Student: Which surface does the binder cover on this target, a universal stress protein from Desulfovibrionaceae? The binder is a 65-residue miniprotein.

The target's sequence is: MIFSKILIPVDASRHSESAVNYGSALAEISEAKVILLHCHRPIPTGLGEPNFQKAIDDATRDSYAILEKHTSMLKAKNIEFDEKIIGGSTAKSIKAVAETEGCDLIVMGSKGKSDLEGLVVGSVTHKVLHIAPCPVLVIK

The starting binder's sequence is: MTEKEKKEKEEFEFHLGVMIGWAKMVLNDPELTKEEKIEEIADILEEYARKNPALGKFIKEVLNQ

Modelled complex:
Amino acid sequence: MIFSKILIPVDASRHSESAVNYGSALAEISEAKVILLHCHRPIPTGLGEPNFQKAIDDATRDSYAILEKHTSMLKAKNIEFDEKIIGGSTAKSIKAVAETEGCDLIVMGSKGKSDLEGLVVGSVTHKVLHIAPCPVLVIK
Amino acid sequence: MTEKEKKEKEEFEFHLGVMIGWAKMVLNDPELTKEEKIEEIADILEEYARKNPALGKFIKEVLNQ
């Protein structure tokens, strides 16, 4: 098999839909497992309780809502997948998850939610290309 | 003050606190360029304006001084 475990980072952008479409097709052909990953911003340390826990809960809920948009396609294709939510630097989190899970491909959109419309490649994608421990497939 | 008004005030203060906390973290990040900091701050403001309409109105008023 060409790939055994494919990491697909997603956010709320339409580029994430394309990344999931191509990544799931590759996973289906390769009989690979998919790791769906959503990264949220780190929780501010100065909030104090109960607001710190409330912010964690909000970030977690929002992350699952984003992931849920993509799981129906994976289920329909009978693709084995896990969901992961990580708070922190998006590019560093992608690298860390790829290493820890033993991913042999990262499939991601060229841009994310916060990137300017005029950019060819978003800032997160650019950073991932520099630090990734495995091949990266960028979907335009 | 009604229970509804008390809850709305608490939610406003919570979202404002989170928004300010994230903005401080972005401004203090030595790995971000000036352009990246501006983009991140703008995204934070837009996100919290959607999450809390009262906060969104406040943000627009402050920016239009």
């Amino acid at each position: 098999m060409i790939f055994s475990k494919i990491l697909i980072p997603v956010d709320a952008s339409r580029h994430s839909e394309s990344a999931v479409n191509y990544g799931s097709a590759l996973a289906e052909i390769s009989e690979a497992k998919v790791i769906l990953l959503h990264c949220h911003r780190p929780i501010p340390t100065g909030l104090g309780e109960p607001n710190f826990q409330k912010a964690i809960d909000d970030a977690t809920r929002d992350s699952y809502a984003i992931l849920e948009k993509h799981t129906s396609m994976l289920k329909a294709k009978n693709i084995e997948f896990d969901e992961k939510i990580i708070g922190g630097s998006t590019a560093k989190s992608i690298k860390a998850v790829a290493e820890t899970e033993g991913c042999d491909l990262i499939v991601m959109g060229s841009k994310g939610k916060s990137d300017l419309e005029g950019l060819v490649v978003g800032s997160v994608t650019h950073k991932v290309l520099h630090i990734a421990p495995c091949p990266v497939l960028v979907i335009k | 003050m009604t229970e509804k008004e008390k809850k709305e005030k608490e939610e406003f203060e919570f979202h404002l606190g989170v928004m300010i906390g994230w903005a401080k973290m972005v401004l203090n990040d030595p790995e971000l360029t000036k352009e990246e900091k501006i983009e991140e701050i703008a995204d934070i403001l837009e996100e919290y304006a959607r999450k809390n309409p009262a906060l969104g109105k406040f943000i627009k008023e402050v920016l239009n001084q």

Tutor: The binder's first helix lies along the target's stretch from R41 to A55, which includes a loop bearing the nonpolar P42, P44 and L47. Its connecting loop and second helix face charged target residues, including R41, D62, K92 and K127. All the structures and binding effects we discuss are predicted by computation, not measured in a laboratory.

Student: What does W22Y do in the binder's first helix?

Tutor: Predicted binding is improved, and this mutant becomes the working design. Tryptophan rests against the target's R41 and P44 and hydrogen-bonds to the P42 backbone. Tyrosine gives up that bond but adds contact with I43, so the smaller ring may fit this loop better. Elsewhere, binder F14 loses contact with target A55, and binder R50 is no longer near the like-charged target K113.

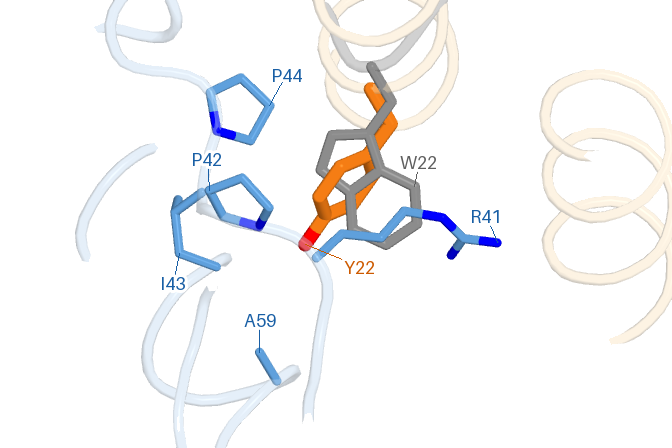
W22Y, with the old side chain in gray, the new one in orange, and target residues R41, P42, I43, P44 and A59 in blue. These views use one predicted model apiece and draw its polar contacts as dashes; the text follows the consensus of the predictions, so the two can differ.

Student: What about E39H, in the second helix?

Tutor: Predicted binding is essentially unchanged, so E39 stays. The glutamate has no consistent partner in the working design. Histidine reaches the target's L116, while binder E36 loses contact with target S123, and the two effects may offset each other.

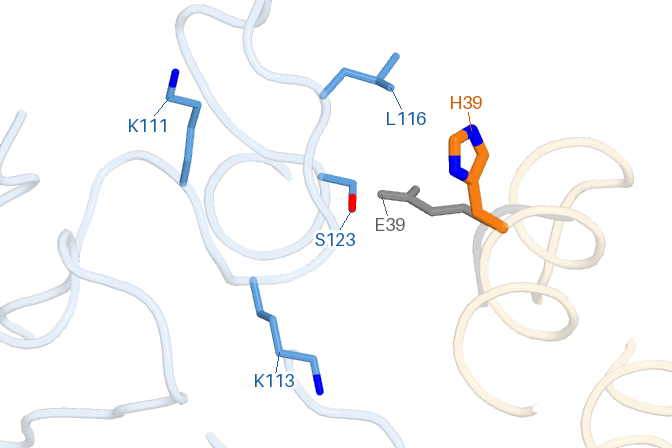
E39H, with target residues K111, K113, L116 and S123.

Student: And if E47G removes a side chain from that helix?

Tutor: That is predicted to be harmless, but without a gain it is not kept. Binder E47 forms a salt bridge with the target's R41 while sitting near the negative D62. Glycine drops both the attraction and the repulsion, which perhaps cancel.

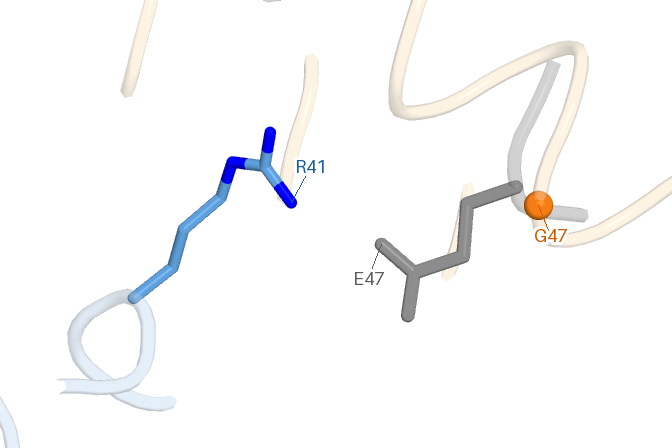
E47G beside the target's R41.

Student: How does E36N fare, earlier in the same helix?

Tutor: This mutant is expected to be a weaker binder and is set aside. The glutamate lies against the target's S123 and pairs with the positive K127. Asparagine, shorter and neutral, holds neither. Binder F14 regains target A55, but binder R50 again approaches the like charge of target K113.

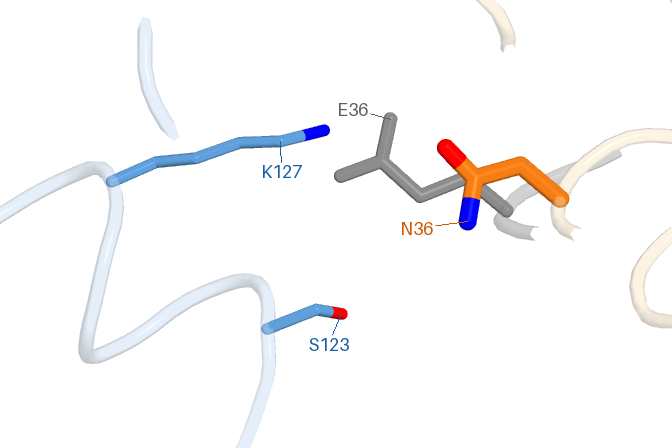
E36N, shown with target residues S123 and K127.

Student: What happens with E31L, in the binder's loop?

Tutor: Predicted binding is reduced, so E31 remains. Its salt bridge to the target's K92 gives way to a glancing contact from leucine, which has no charge to offer a lysine. Binder E36 also slips off target S123.

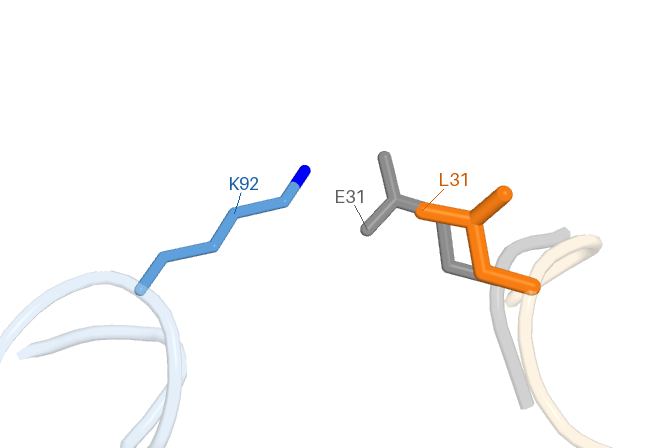
E31L next to the target's K92.

Student: Back at binder position 36, what does E36W do?

Tutor: It is predicted to be very harmful and is discarded. Tryptophan cannot replace the glutamate's salt bridge to target K127, and its bulk may be hard to fit near S123. This mutant cannot be placed reliably on the target, however, so its actual contacts are uncertain.

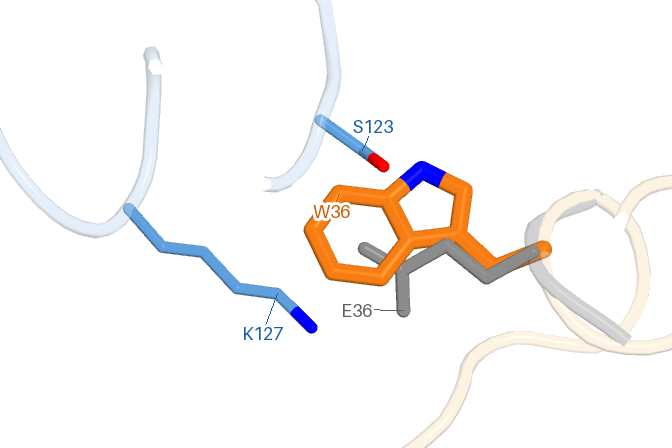
E36W laid onto the working design's pose, with target residues S123 and K127.

Student: What comes of M25N, in the first helix?

Tutor: The mutant is expected to be a stronger binder, and N25 joins Y22 in the working design. Methionine leans on the target's P42 and P44, whereas asparagine hydrogen-bonds to the P42 backbone. A proline's carbonyl can accept a bond from the short amide, which plausibly explains the gain. Binder F14 also recovers its contact with target A55.

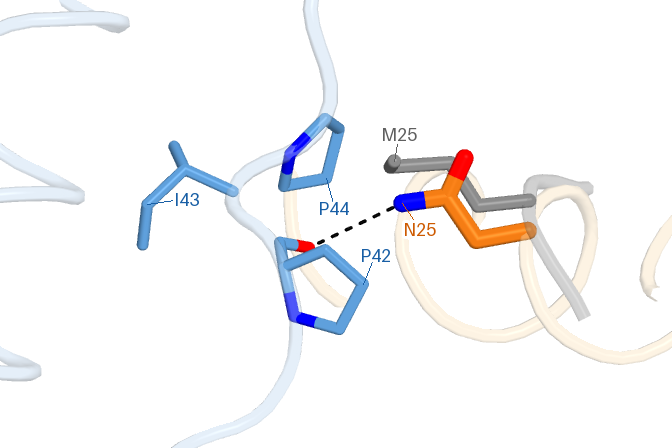
M25N, with the target's P42, I43 and P44.

Student: How about E31D in the loop?

Tutor: Predicted binding stays about level, and the working design keeps E31. Aspartate is shorter but still forms the salt bridge with target K92. Taken with the leucine result, this suggests that charge matters more than length here.

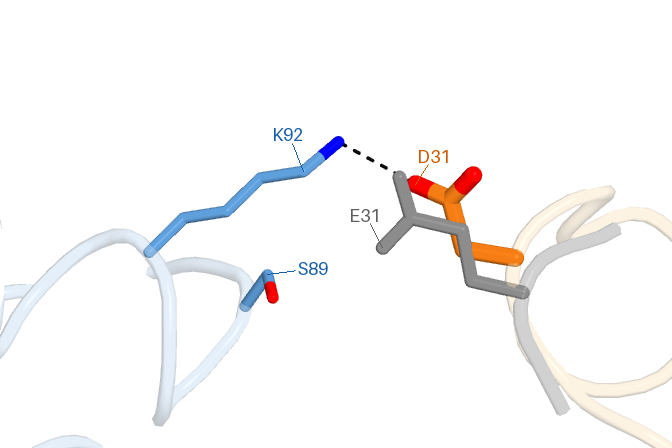
E31D, with target residues S89 and K92.

Student: What does G21Y do in the first helix?

Tutor: Predicted binding is sharply reduced, so glycine stays. It only grazes the target's P44, while tyrosine presses against P44, G46 and L47. Meanwhile, binder N25 loses its hydrogen bond to target P42. The ring probably wedges the helix away from the loop, so added contact need not mean a better fit.

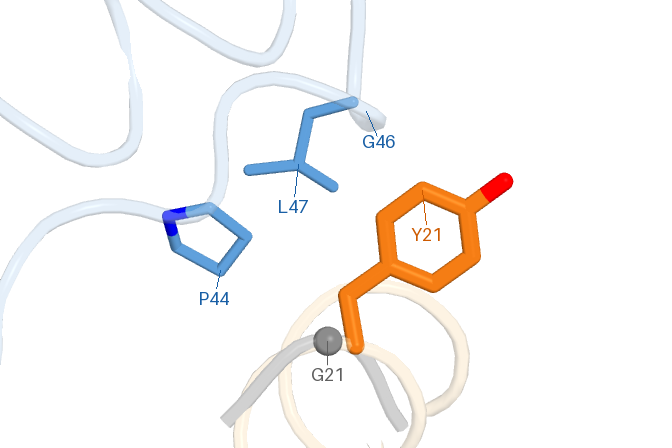
G21Y alongside the target's P44, G46 and L47.

Student: And I44Q, in the second helix?

Tutor: This mutant is expected to be a much weaker binder and is dropped. Both isoleucine and glutamine lie against the target's R41, so the contacts do not explain the loss. One possibility is that a nonpolar side chain better suits the arginine's hydrocarbon stem or the binder's own core.

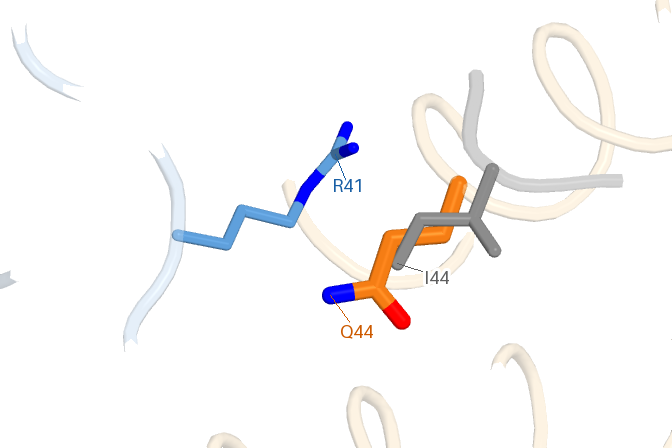
I44Q, with the target's R41.

Student: Returning to binder position 22, what is the effect of Y22M?

Tutor: It is predicted to be harmless, though no improvement, and Y22 is retained. Methionine keeps the tyrosine's contacts with target R41 and P44 but not I43. Apparently neither an aromatic ring nor the I43 contact is essential.

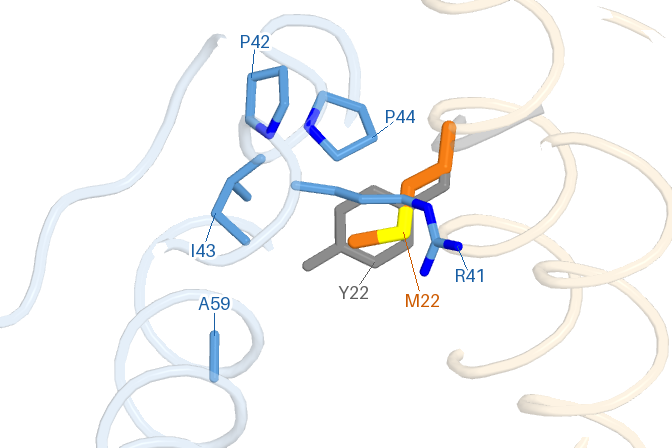
Y22M, with target residues R41, P42, I43, P44 and A59.

Student: What about D43Y, in the second helix?

Tutor: Predicted binding is about the same, so D43 stays. The aspartate only brushes the target's R41, while tyrosine settles against K113 and S114. Covering that polar patch with a ring seems to bring no net benefit.

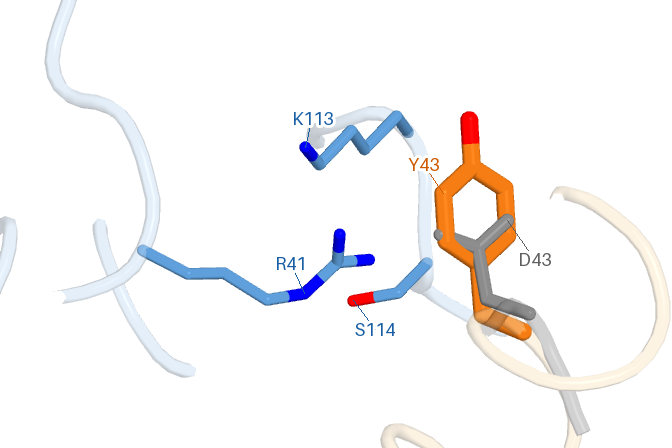
D43Y, shown with the target's R41, K113 and S114.

Student: And E40Q, one turn away?

Tutor: This leaves predicted binding effectively unchanged and is not adopted. The glutamate's salt bridge with target R41 dwindles to a faint contact from glutamine. That bridge looks dispensable, perhaps because binder E47 can also pair with the arginine.

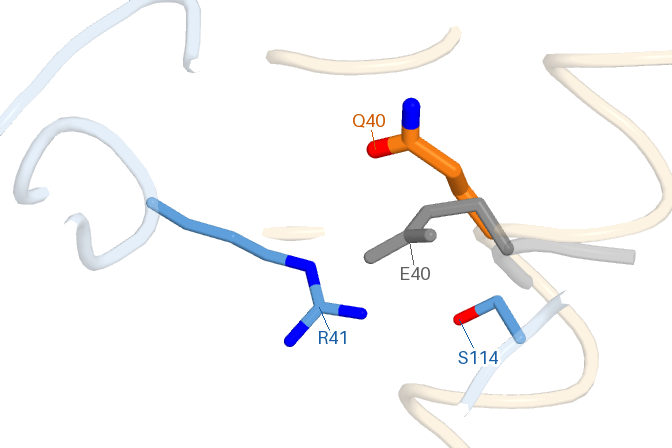
E40Q, with target residues R41 and S114.

Student: How does Y22Q compare with the working design?

Tutor: It is predicted to be harmful, so tyrosine stays. Glutamine still meets the target's R41 and P44 and loses I43, just as methionine does. Here, though, binder N25 also loses its hydrogen bond to the target's P42 backbone, which may account for the difference.

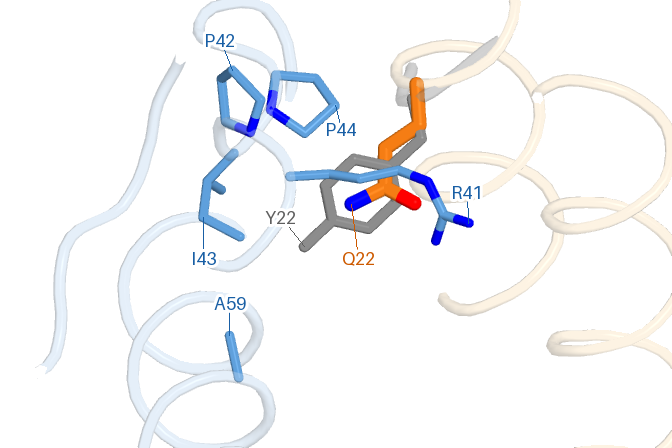
Y22Q, with the target's R41 through P44 and A59.

Student: What happens with F14Q, earlier in the first helix?

Tutor: Predicted binding is greatly reduced, and the replacement is rejected. Phenylalanine spreads across N51, K54 and A55 on a target helix, while glutamine keeps only K54. Binder V18 shifts from target L47 to N51, and binder N25 picks up target P44. The ring may therefore help seat the whole first helix.

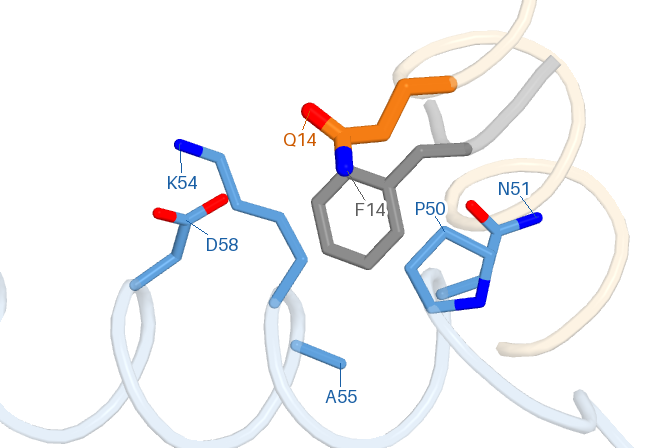
F14Q, with target residues P50, N51, K54, A55 and D58.

Student: What does K51R do in the second helix?

Tutor: The mutant is expected to bind about equally well, so K51 remains. Either positive side chain forms a salt bridge with the target's D62, which suggests that they are interchangeable here. Binder E31 also nestles against target K92, without evident benefit.

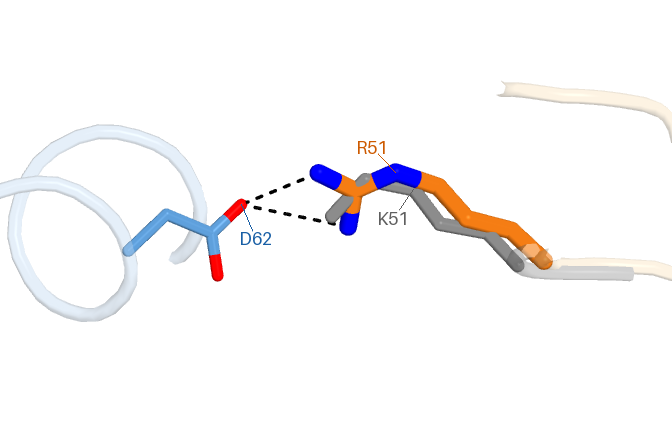
K51R beside the target's D62.

Student: And Y22E?

Tutor: Predicted binding is roughly unchanged, and Y22 is kept. Glutamate loses target I43 but still lies against R41 and P44, and it adds a salt bridge to R41. Binder R50 comes near the like-charged target K113, possibly offsetting that attraction. As with methionine, and unlike glutamine, the hydrogen bond from binder N25 survives.

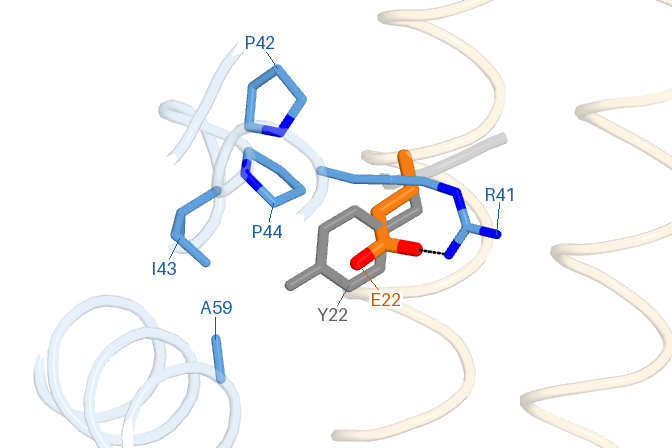
Y22E, shown with target residues R41, P42, I43, P44 and A59.

Student: What is the outcome of F14Y?

Tutor: It is predicted to be helpful and enters the working design. Like phenylalanine, tyrosine rests on the target's N51 and K54. It no longer packs against A55, but it hydrogen-bonds to D58 and to the backbone of K54 and A55. The likely advantage is that it keeps the ring while adding a hydroxyl for nearby polar groups.

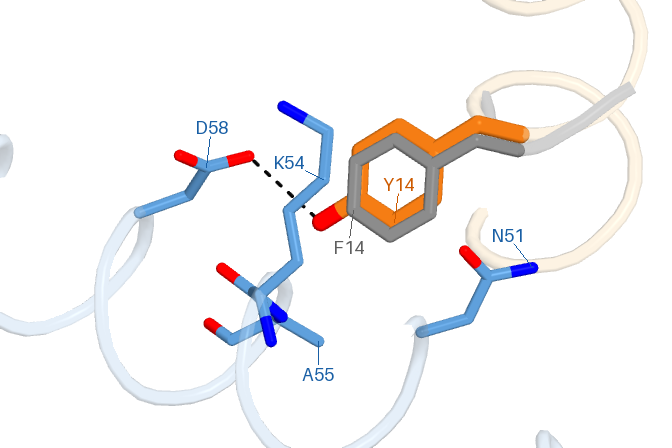
F14Y, with the target's N51, K54, A55 and D58.

Student: Which design is best overall?

Tutor: The one carrying W22Y, M25N and F14Y, which is expected to be a much stronger binder than the starting design and has a confidently modelled interface.

Its sequence is: MTEKEKKEKEEFEYHLGVMIGYAKNVLNDPELTKEEKIEEIADILEEYARKNPALGKFIKEVLNQ

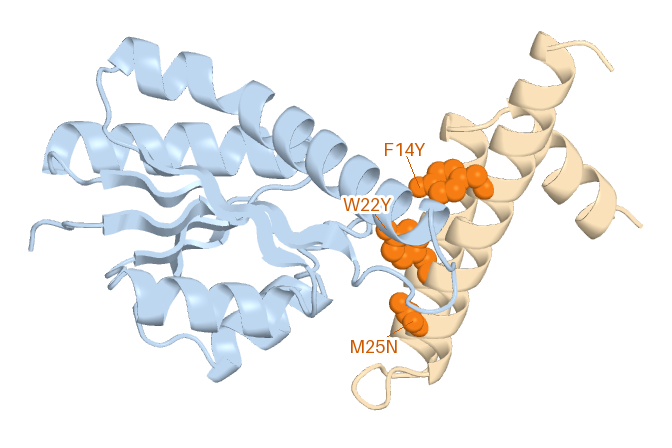
The whole final complex, with the target in pale blue, the binder in pale orange and the side chains that differ from the start as orange spheres.

Student: So what does this target want from a binder?

Tutor: On the binder's first helix, the predictions favor close fit combined with hydrogen bonds. Position 14 does best with an aromatic ring whose hydroxyl can reach the target helix around D58, and position 25 with a short amide for the target's P42 backbone. At position 22, against target R41 and P44, tyrosine does better than tryptophan or glutamine, with methionine and glutamate about as good as tyrosine.

On the binder's loop and second helix, they favor an acidic residue at 31 for target K92, glutamate at 36 for target K127, and isoleucine at 44 against target R41. Lysine or arginine serves at 51, opposite target D62, and binder positions 39, 40, 43 and 47 each tolerate the replacement tried. The predictions argue against a bulky residue at binder position 21, glutamine at 14 or 44, losing the negative charge at 31 or 36, and changes that disturb the hydrogen bond from binder N25 to the target's loop.